An antibody Fv against the enamine deaminase RidA

The starting design was an antibody Fv that sat across a helical, largely acidic face of the enamine deaminase RidA from Actinomycetota and reached into the neighbouring loops. All structures and binding outcomes described here were computed, and none was measured.

Target sequence: MVPFDFPGECSPNGYSNVVTIDSGARLVWTSGQVAAGPDGVVPSGWEEQTRQVFRNLGAALETAGASWEHVVKLTFYVVGTDELPVVRAVRDEFVNVAAPPTSTLIRVAGLLRPEFLLEVEAVAAL

Starting design: VH: EVQLVQSGAEVKKPGASVKVSCKASGEPSPYAQMHWVRQAPGQGLEWIGGIQPGYGDTIYRRKFQGRVTMTADTSTSTVYMELSSLRSEDTAVYYCARQFGRSLGYWGQGTLVTVSS VL: DVQVTQSPSSLSASVGDRVTITCRSSQSSYDIGYGYGLSWYLHKPGKAPQLLIYEASYRRSGVPDRFSGSGSGTDFTLTISSLQPEDFATYYCMQYSDGLFTFGQGTKVEIK

Numbering is sequential along each chain. Binder residues are labelled heavy or light, and residues without a chain label belong to the target.

Heavy Phe100 lay against the target's helical residues Glu47, Ala89, Val90 and Glu93, while heavy Arg98 and heavy Tyr106 made polar contacts with Glu93. Light Tyr54, light Arg60 and light Ser61 converged on Glu47. To either side, light CDR2 covered Pro85 and Val86, and heavy CDR1 and CDR2 met the loop from Asn96 to Ala98.

The heavy Ser29Asn + heavy Gln33Phe mutant was predicted to be a stronger binder than the starting design. The serine had only grazed Glu93 and Phe94, whereas the longer asparagine hydrogen-bonded to the backbone of Glu93. Heavy Gln33 had rested on Val97, but the phenylalanine found no consistent contact in this model. The new hydrogen bond is a plausible source of the gain, although neither change was tested alone. This mutant became the parent sequence, the best design so far and the base for further changes.

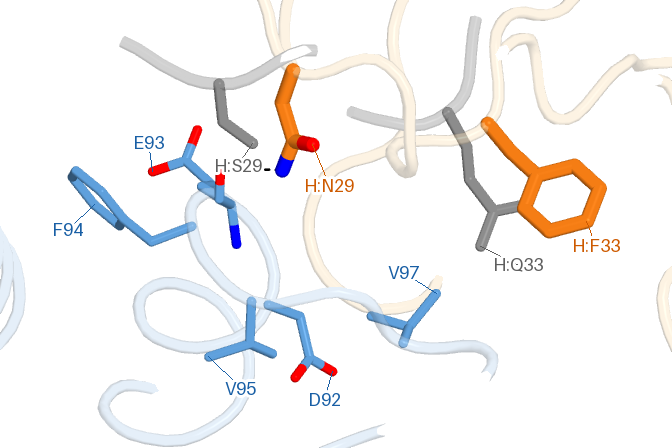
Heavy Ser29Asn + heavy Gln33Phe beside target Asp92 to Val95 and Val97, with old side chains in gray, new ones in orange and target residues in blue. Each close-up shows one of several predicted models, with close polar atoms joined by dashes; some don't hold up in repeat predictions, and the text doesn't count them.

The binder was next changed by heavy Tyr31Leu + light Arg60Tyr, and the predicted result was severe impairment. In the parent, heavy Tyr31 leaned on Asn96 and light Arg60 formed a salt bridge with Glu47. The mutant could not be placed reliably on the target, so its contacts are unknown. Tyrosine cannot supply the charge for that bridge, but losing the heavy-chain ring may also have mattered.

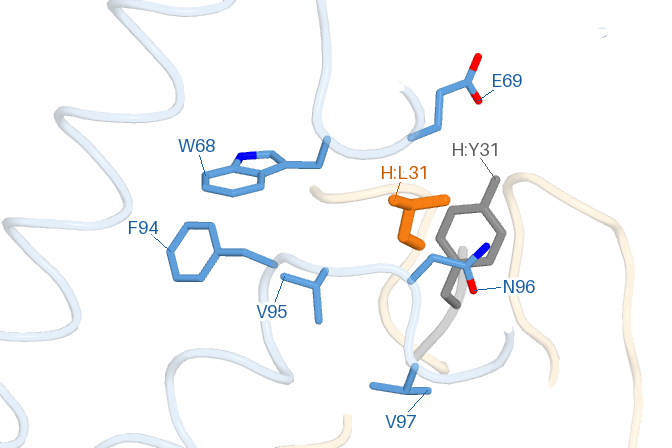
Heavy Tyr31Leu with target Trp68, Glu69 and Phe94 to Val97.

The modelled grip of the light Tyr58Phe mutant neither tightened nor loosened. Removing the hydroxyl removed a hydrogen bond to the backbone of Asp82, while the ring stayed against Glu83, Pro85 and Val86. That bond seemed to contribute little, and the parent sequence was kept.

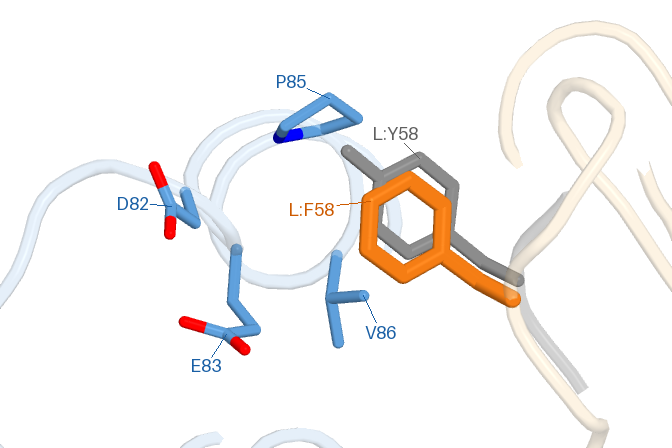
Light Tyr58Phe with target Asp82, Glu83, Pro85 and Val86.

In the predictions, the heavy Phe100Met + light Gly33Phe mutant seemed to bind far less strongly than the parent sequence. Methionine still reached Glu47 and Glu93 but gave up Ala89 and Val90, the nonpolar part of the site. Light Phe33 kept the glycine's backbone hydrogen bond to Arg88 and added contact with Pro12 and Asn13. Uncovering the helix may have been costly, but this pair could not show how the loss was shared.

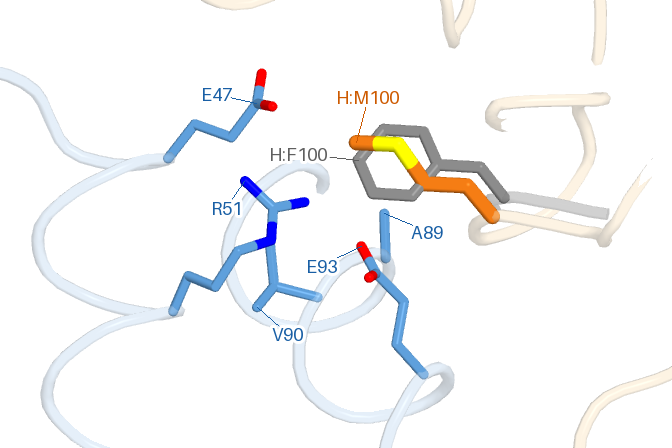
Heavy Phe100Met with target Glu47, Arg51, Ala89, Val90 and Glu93.

The heavy Gln52Leu + heavy Tyr55Asn + light Tyr58Phe mutant was expected to bind about as well as the parent sequence. Heavy Leu52 settled against Val97, which the glutamine had only brushed. Heavy Asn55 lost the tyrosine's hydrogen bond to Asn96 and most of its contact with Ala98, and light Phe58 again stayed in place without the bond to Asp82. Gains and losses may have cancelled, or all may have been small. None of these changes was carried forward.

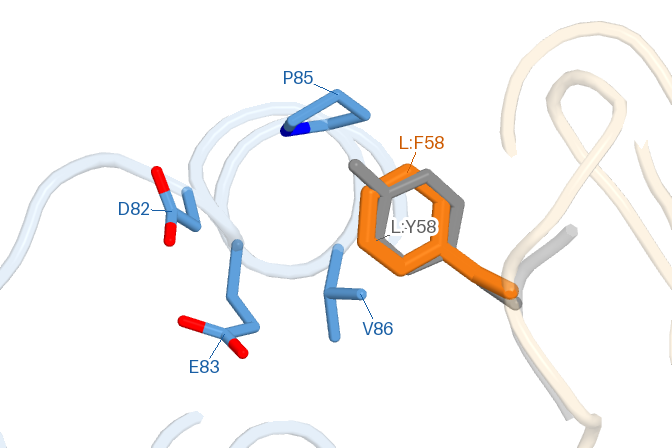
Light Tyr58Phe in the triple mutant, with target Asp82, Glu83, Pro85 and Val86.

The light Glu55Ile mutant was computed to be a stronger binder than the parent sequence. Glutamate had touched Pro85, and isoleucine covered both Pro85 and Val86. A branched hydrocarbon probably suited this nonpolar patch better than a carboxylate did, especially on an already acidic face. Light Tyr58 gave up contact with Glu83 and Pro85, while light Tyr34 gained contact with Asp92. This mutant became the parent sequence.

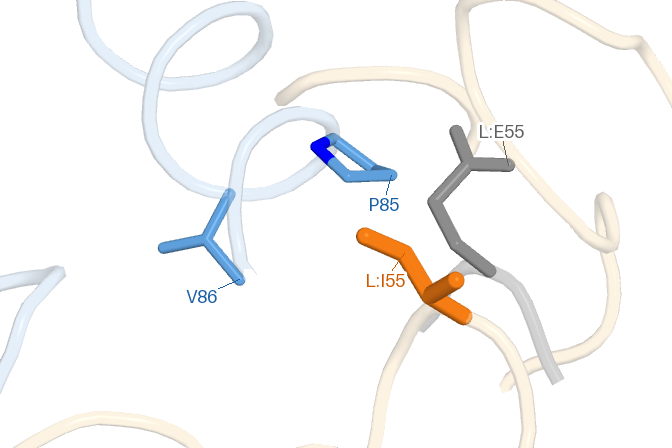
Light Glu55Ile with target Pro85 and Val86.

When the binder was changed by light Asp31Leu, predicted binding was impaired. The aspartate had only skimmed Pro12, and the leucine made no lasting contact, so direct contacts explain little. Nearby, light Tyr34 left Asp92 and hydrogen-bonded to the backbone of Pro12, Asn13 and Gly14. The aspartate may therefore have helped to position light CDR1, and it was retained.

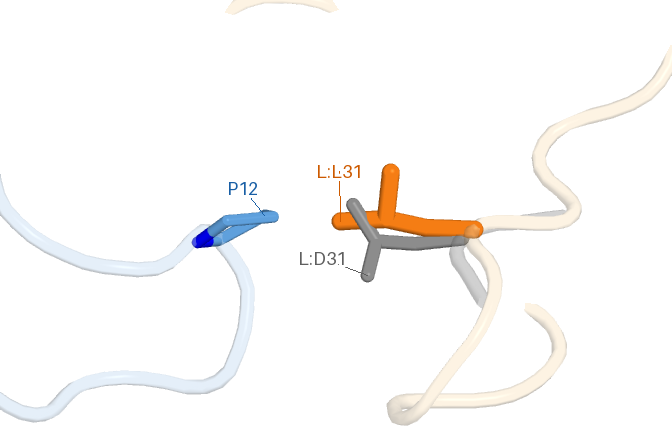
Light Asp31Leu with target Pro12.

With light Tyr58Phe made on the updated parent, the computed grip was neither tighter nor looser. The ring stayed on Val86 and picked up Glu83, while the hydrogen bond to Asp82 disappeared. The hydroxyl thus appeared dispensable beside light Ile55 as well. The parent kept its tyrosine.

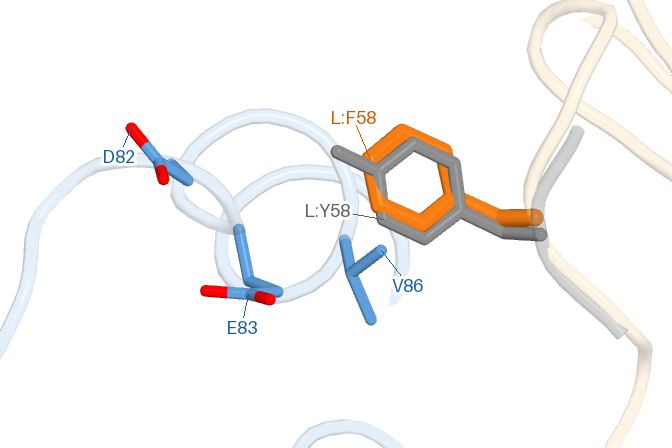
Light Tyr58Phe with target Asp82, Glu83 and Val86.

As modelled, the heavy Gln52Asn + heavy Phe100Arg mutant appeared to bind much less strongly than the parent sequence. No dependable bound arrangement emerged. Heavy Gln52 had been marginal to the interface, so suspicion falls on the arginine, which would bring a charge to nonpolar Ala89 and Val90 despite having acidic residues nearby. That remains an inference, since the changes came together.

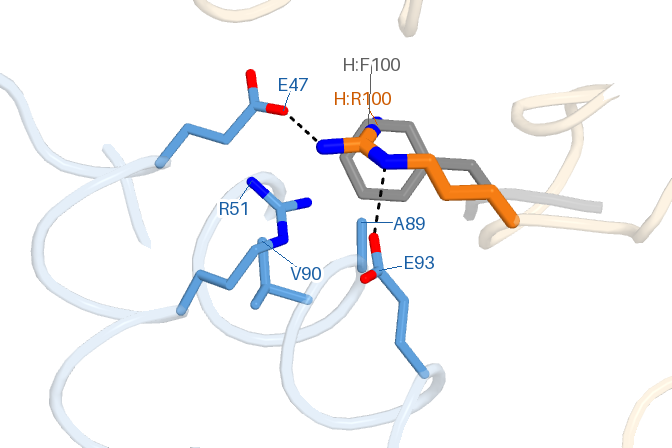
Heavy Phe100Arg with target Glu47, Arg51, Ala89, Val90 and Glu93.

The heavy Phe100Met mutant was expected to bind less avidly than the parent sequence. Methionine held on to Glu47 but lost Ala89, Val90 and Glu93. Made alone, this change suggested that hydrophobicity was not enough, and that the broad, rigid ring spanned the site in a way a flexible chain could not. The phenylalanine stayed.

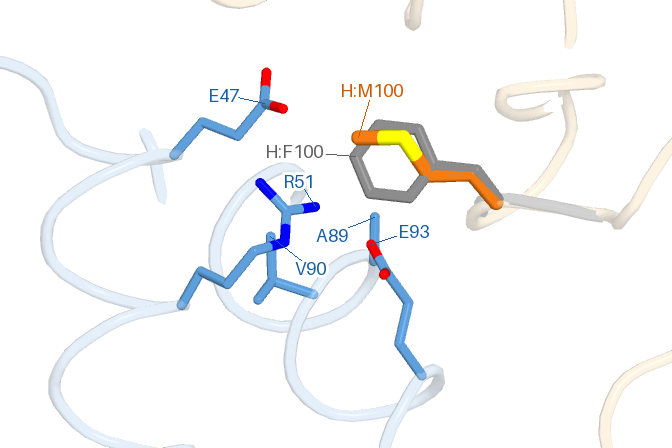
Heavy Phe100Met as a single change, with target Glu47, Arg51, Ala89, Val90 and Glu93.

The light Arg60Asn mutant was predicted to be a far weaker binder than the parent sequence. The short, neutral asparagine scarcely reached Glu47, and the salt bridge was gone. Heavy Phe100 also lost its contact with Glu47, and light Ser61 its backbone hydrogen bond to it. The arginine seemed to organize this whole cluster, a benefit that outweighed any repulsion from nearby Arg51.

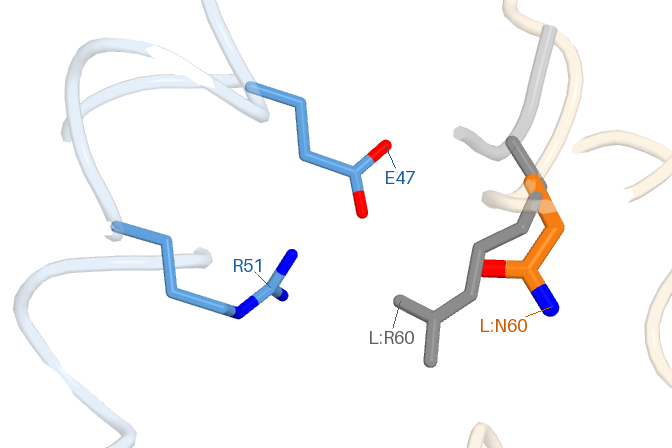
Light Arg60Asn with target Glu47 and Arg51.

The binder was then changed by heavy Tyr31Glu + light Tyr54His, and a large computed loss of binding followed. Heavy Glu31 still lay against Asn96, though it added negative charge in the vicinity of Glu69. Light Tyr54, a framework residue, had hydrogen-bonded to Glu47 and rested on both Glu47 and Val86, whereas the smaller histidine only grazed Val86. Either change could have done the damage, and neither was kept.

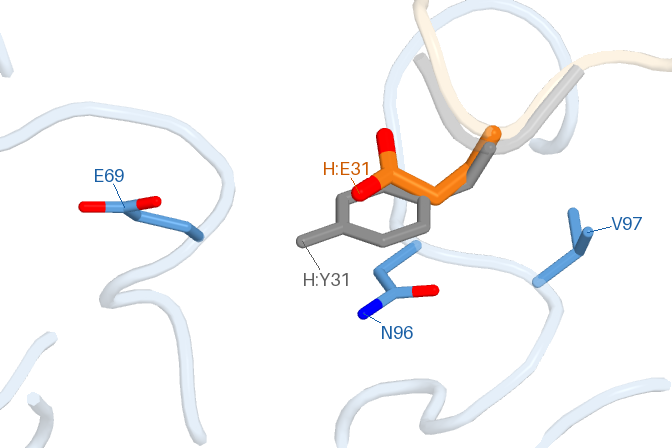
Heavy Tyr31Glu with target Glu69, Asn96 and Val97.

The predicted grip of the heavy Ala32Asn + heavy Gln52Leu + light Arg60Lys mutant tightened. Where alanine had made no stable contact, heavy Asn32 hydrogen-bonded to the backbone of Asp92 and lay against Val97. Heavy Leu52 stayed as peripheral as the glutamine, and light Lys60 preserved the salt bridge to Glu47. Elsewhere, heavy Asn29 gained a bond to the Asp92 backbone and heavy Glu1 paired with Arg51. The contacts point toward heavy Asn32, but its effect was not isolated. All three changes entered the parent sequence.

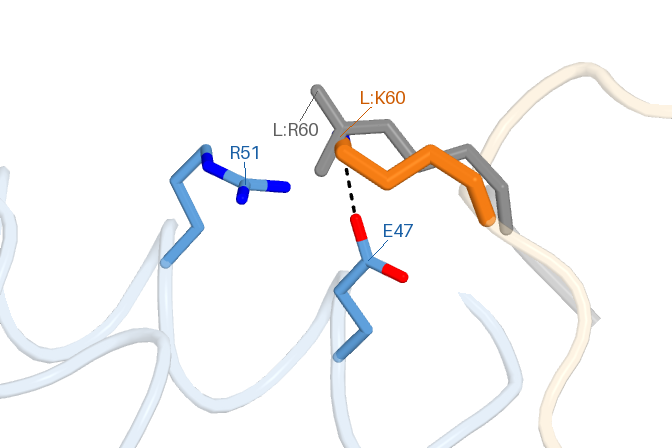
Light Arg60Lys with target Glu47 and Arg51.

The heavy Glu27Tyr + heavy Asp57Lys + light Gly33Trp mutant seemed, by prediction, to bind less strongly than the parent sequence. Heavy Tyr27 lost the glutamate's salt bridge with Arg55 and found no replacement, while heavy position 57 had no regular contact before or after. Light Trp33 spread over Pro12, Asn13 and Arg88, keeping the backbone bond to Arg88 but losing the one to Asn13. Heavy Glu1 also parted from Arg51, and heavy Asn29 traded its bonds to Asp92 and Glu93 for the Phe94 backbone. The added bulk apparently did not repay the lost polar contacts, and the parent was kept.

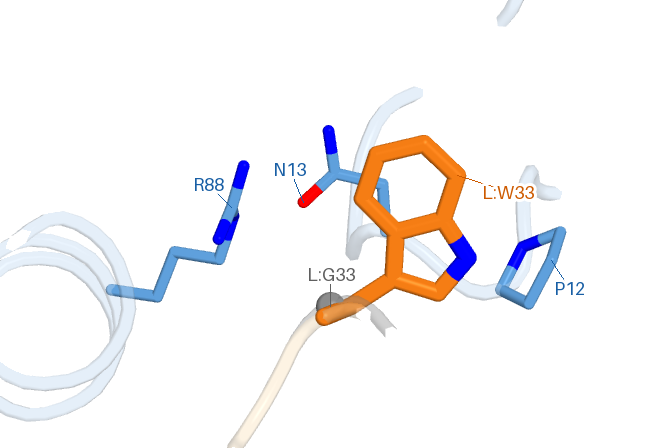
Light Gly33Trp with target Pro12, Asn13 and Arg88.

The heavy Phe100Met mutant, remade on the current parent sequence, was expected to bind less avidly than that parent. Methionine again kept only Glu47 and let go of Ala89, Val90 and Glu93. Contacts shifted in heavy CDR1, with heavy Tyr31 now touching Glu69, but this evidently did not make up for the missing ring.

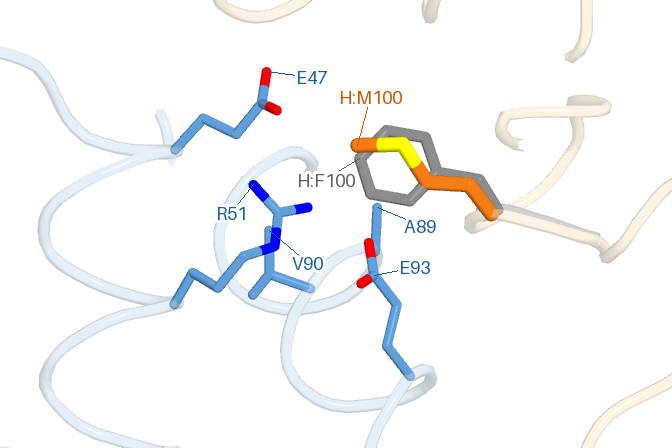
Heavy Phe100Met on the later parent, with target Glu47, Arg51, Ala89, Val90 and Glu93.

The best design overall carried heavy Ser29Asn + heavy Ala32Asn + heavy Gln33Phe + heavy Gln52Leu + light Glu55Ile + light Arg60Lys. It was predicted to bind far better than the starting design, with a confidently modelled interface in which heavy Phe33 did rest against Val97.

Final design: VH: EVQLVQSGAEVKKPGASVKVSCKASGEPNPYNFMHWVRQAPGQGLEWIGGILPGYGDTIYRRKFQGRVTMTADTSTSTVYMELSSLRSEDTAVYYCARQFGRSLGYWGQGTLVTVSS VL: DVQVTQSPSSLSASVGDRVTITCRSSQSSYDIGYGYGLSWYLHKPGKAPQLLIYIASYRKSGVPDRFSGSGSGTDFTLTISSLQPEDFATYYCMQYSDGLFTFGQGTKVEIK

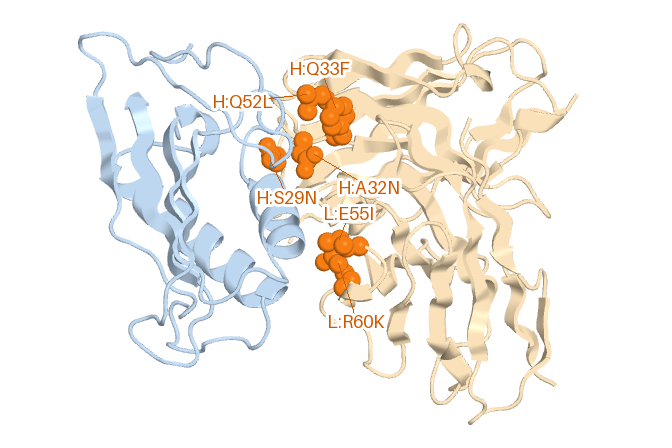
The whole final complex, with the target in pale blue, the binder in pale orange and the side chains that differ from the start as orange spheres.

The predictions favor a binder anchored on Glu47 and the helix from Pro85 to Glu93. Heavy position 100 did best with a phenylalanine ring covering Ala89 and Val90. Light position 60 called for a long, positive side chain, arginine or lysine, to pair with Glu47 alongside hydrogen bonds from light Tyr54 and light Ser61. Over Pro85 and Val86, light position 55 preferred nonpolar isoleucine to glutamate, and light position 58 accepted tyrosine or phenylalanine. Asparagines at heavy positions 29 and 32, reaching the target backbone around Asp92 and Glu93, were also favored, though only tested in combinations.

The predictions argue against replacing the ring at heavy 100, removing the charge at light 60, or putting leucine in place of light Asp31 despite its slight contact. With less certainty, because the changes were grouped, they also favor keeping heavy Glu27 opposite Arg55, the tyrosines at heavy 31 and light 54, and glycine over a bulky aromatic residue at light 33.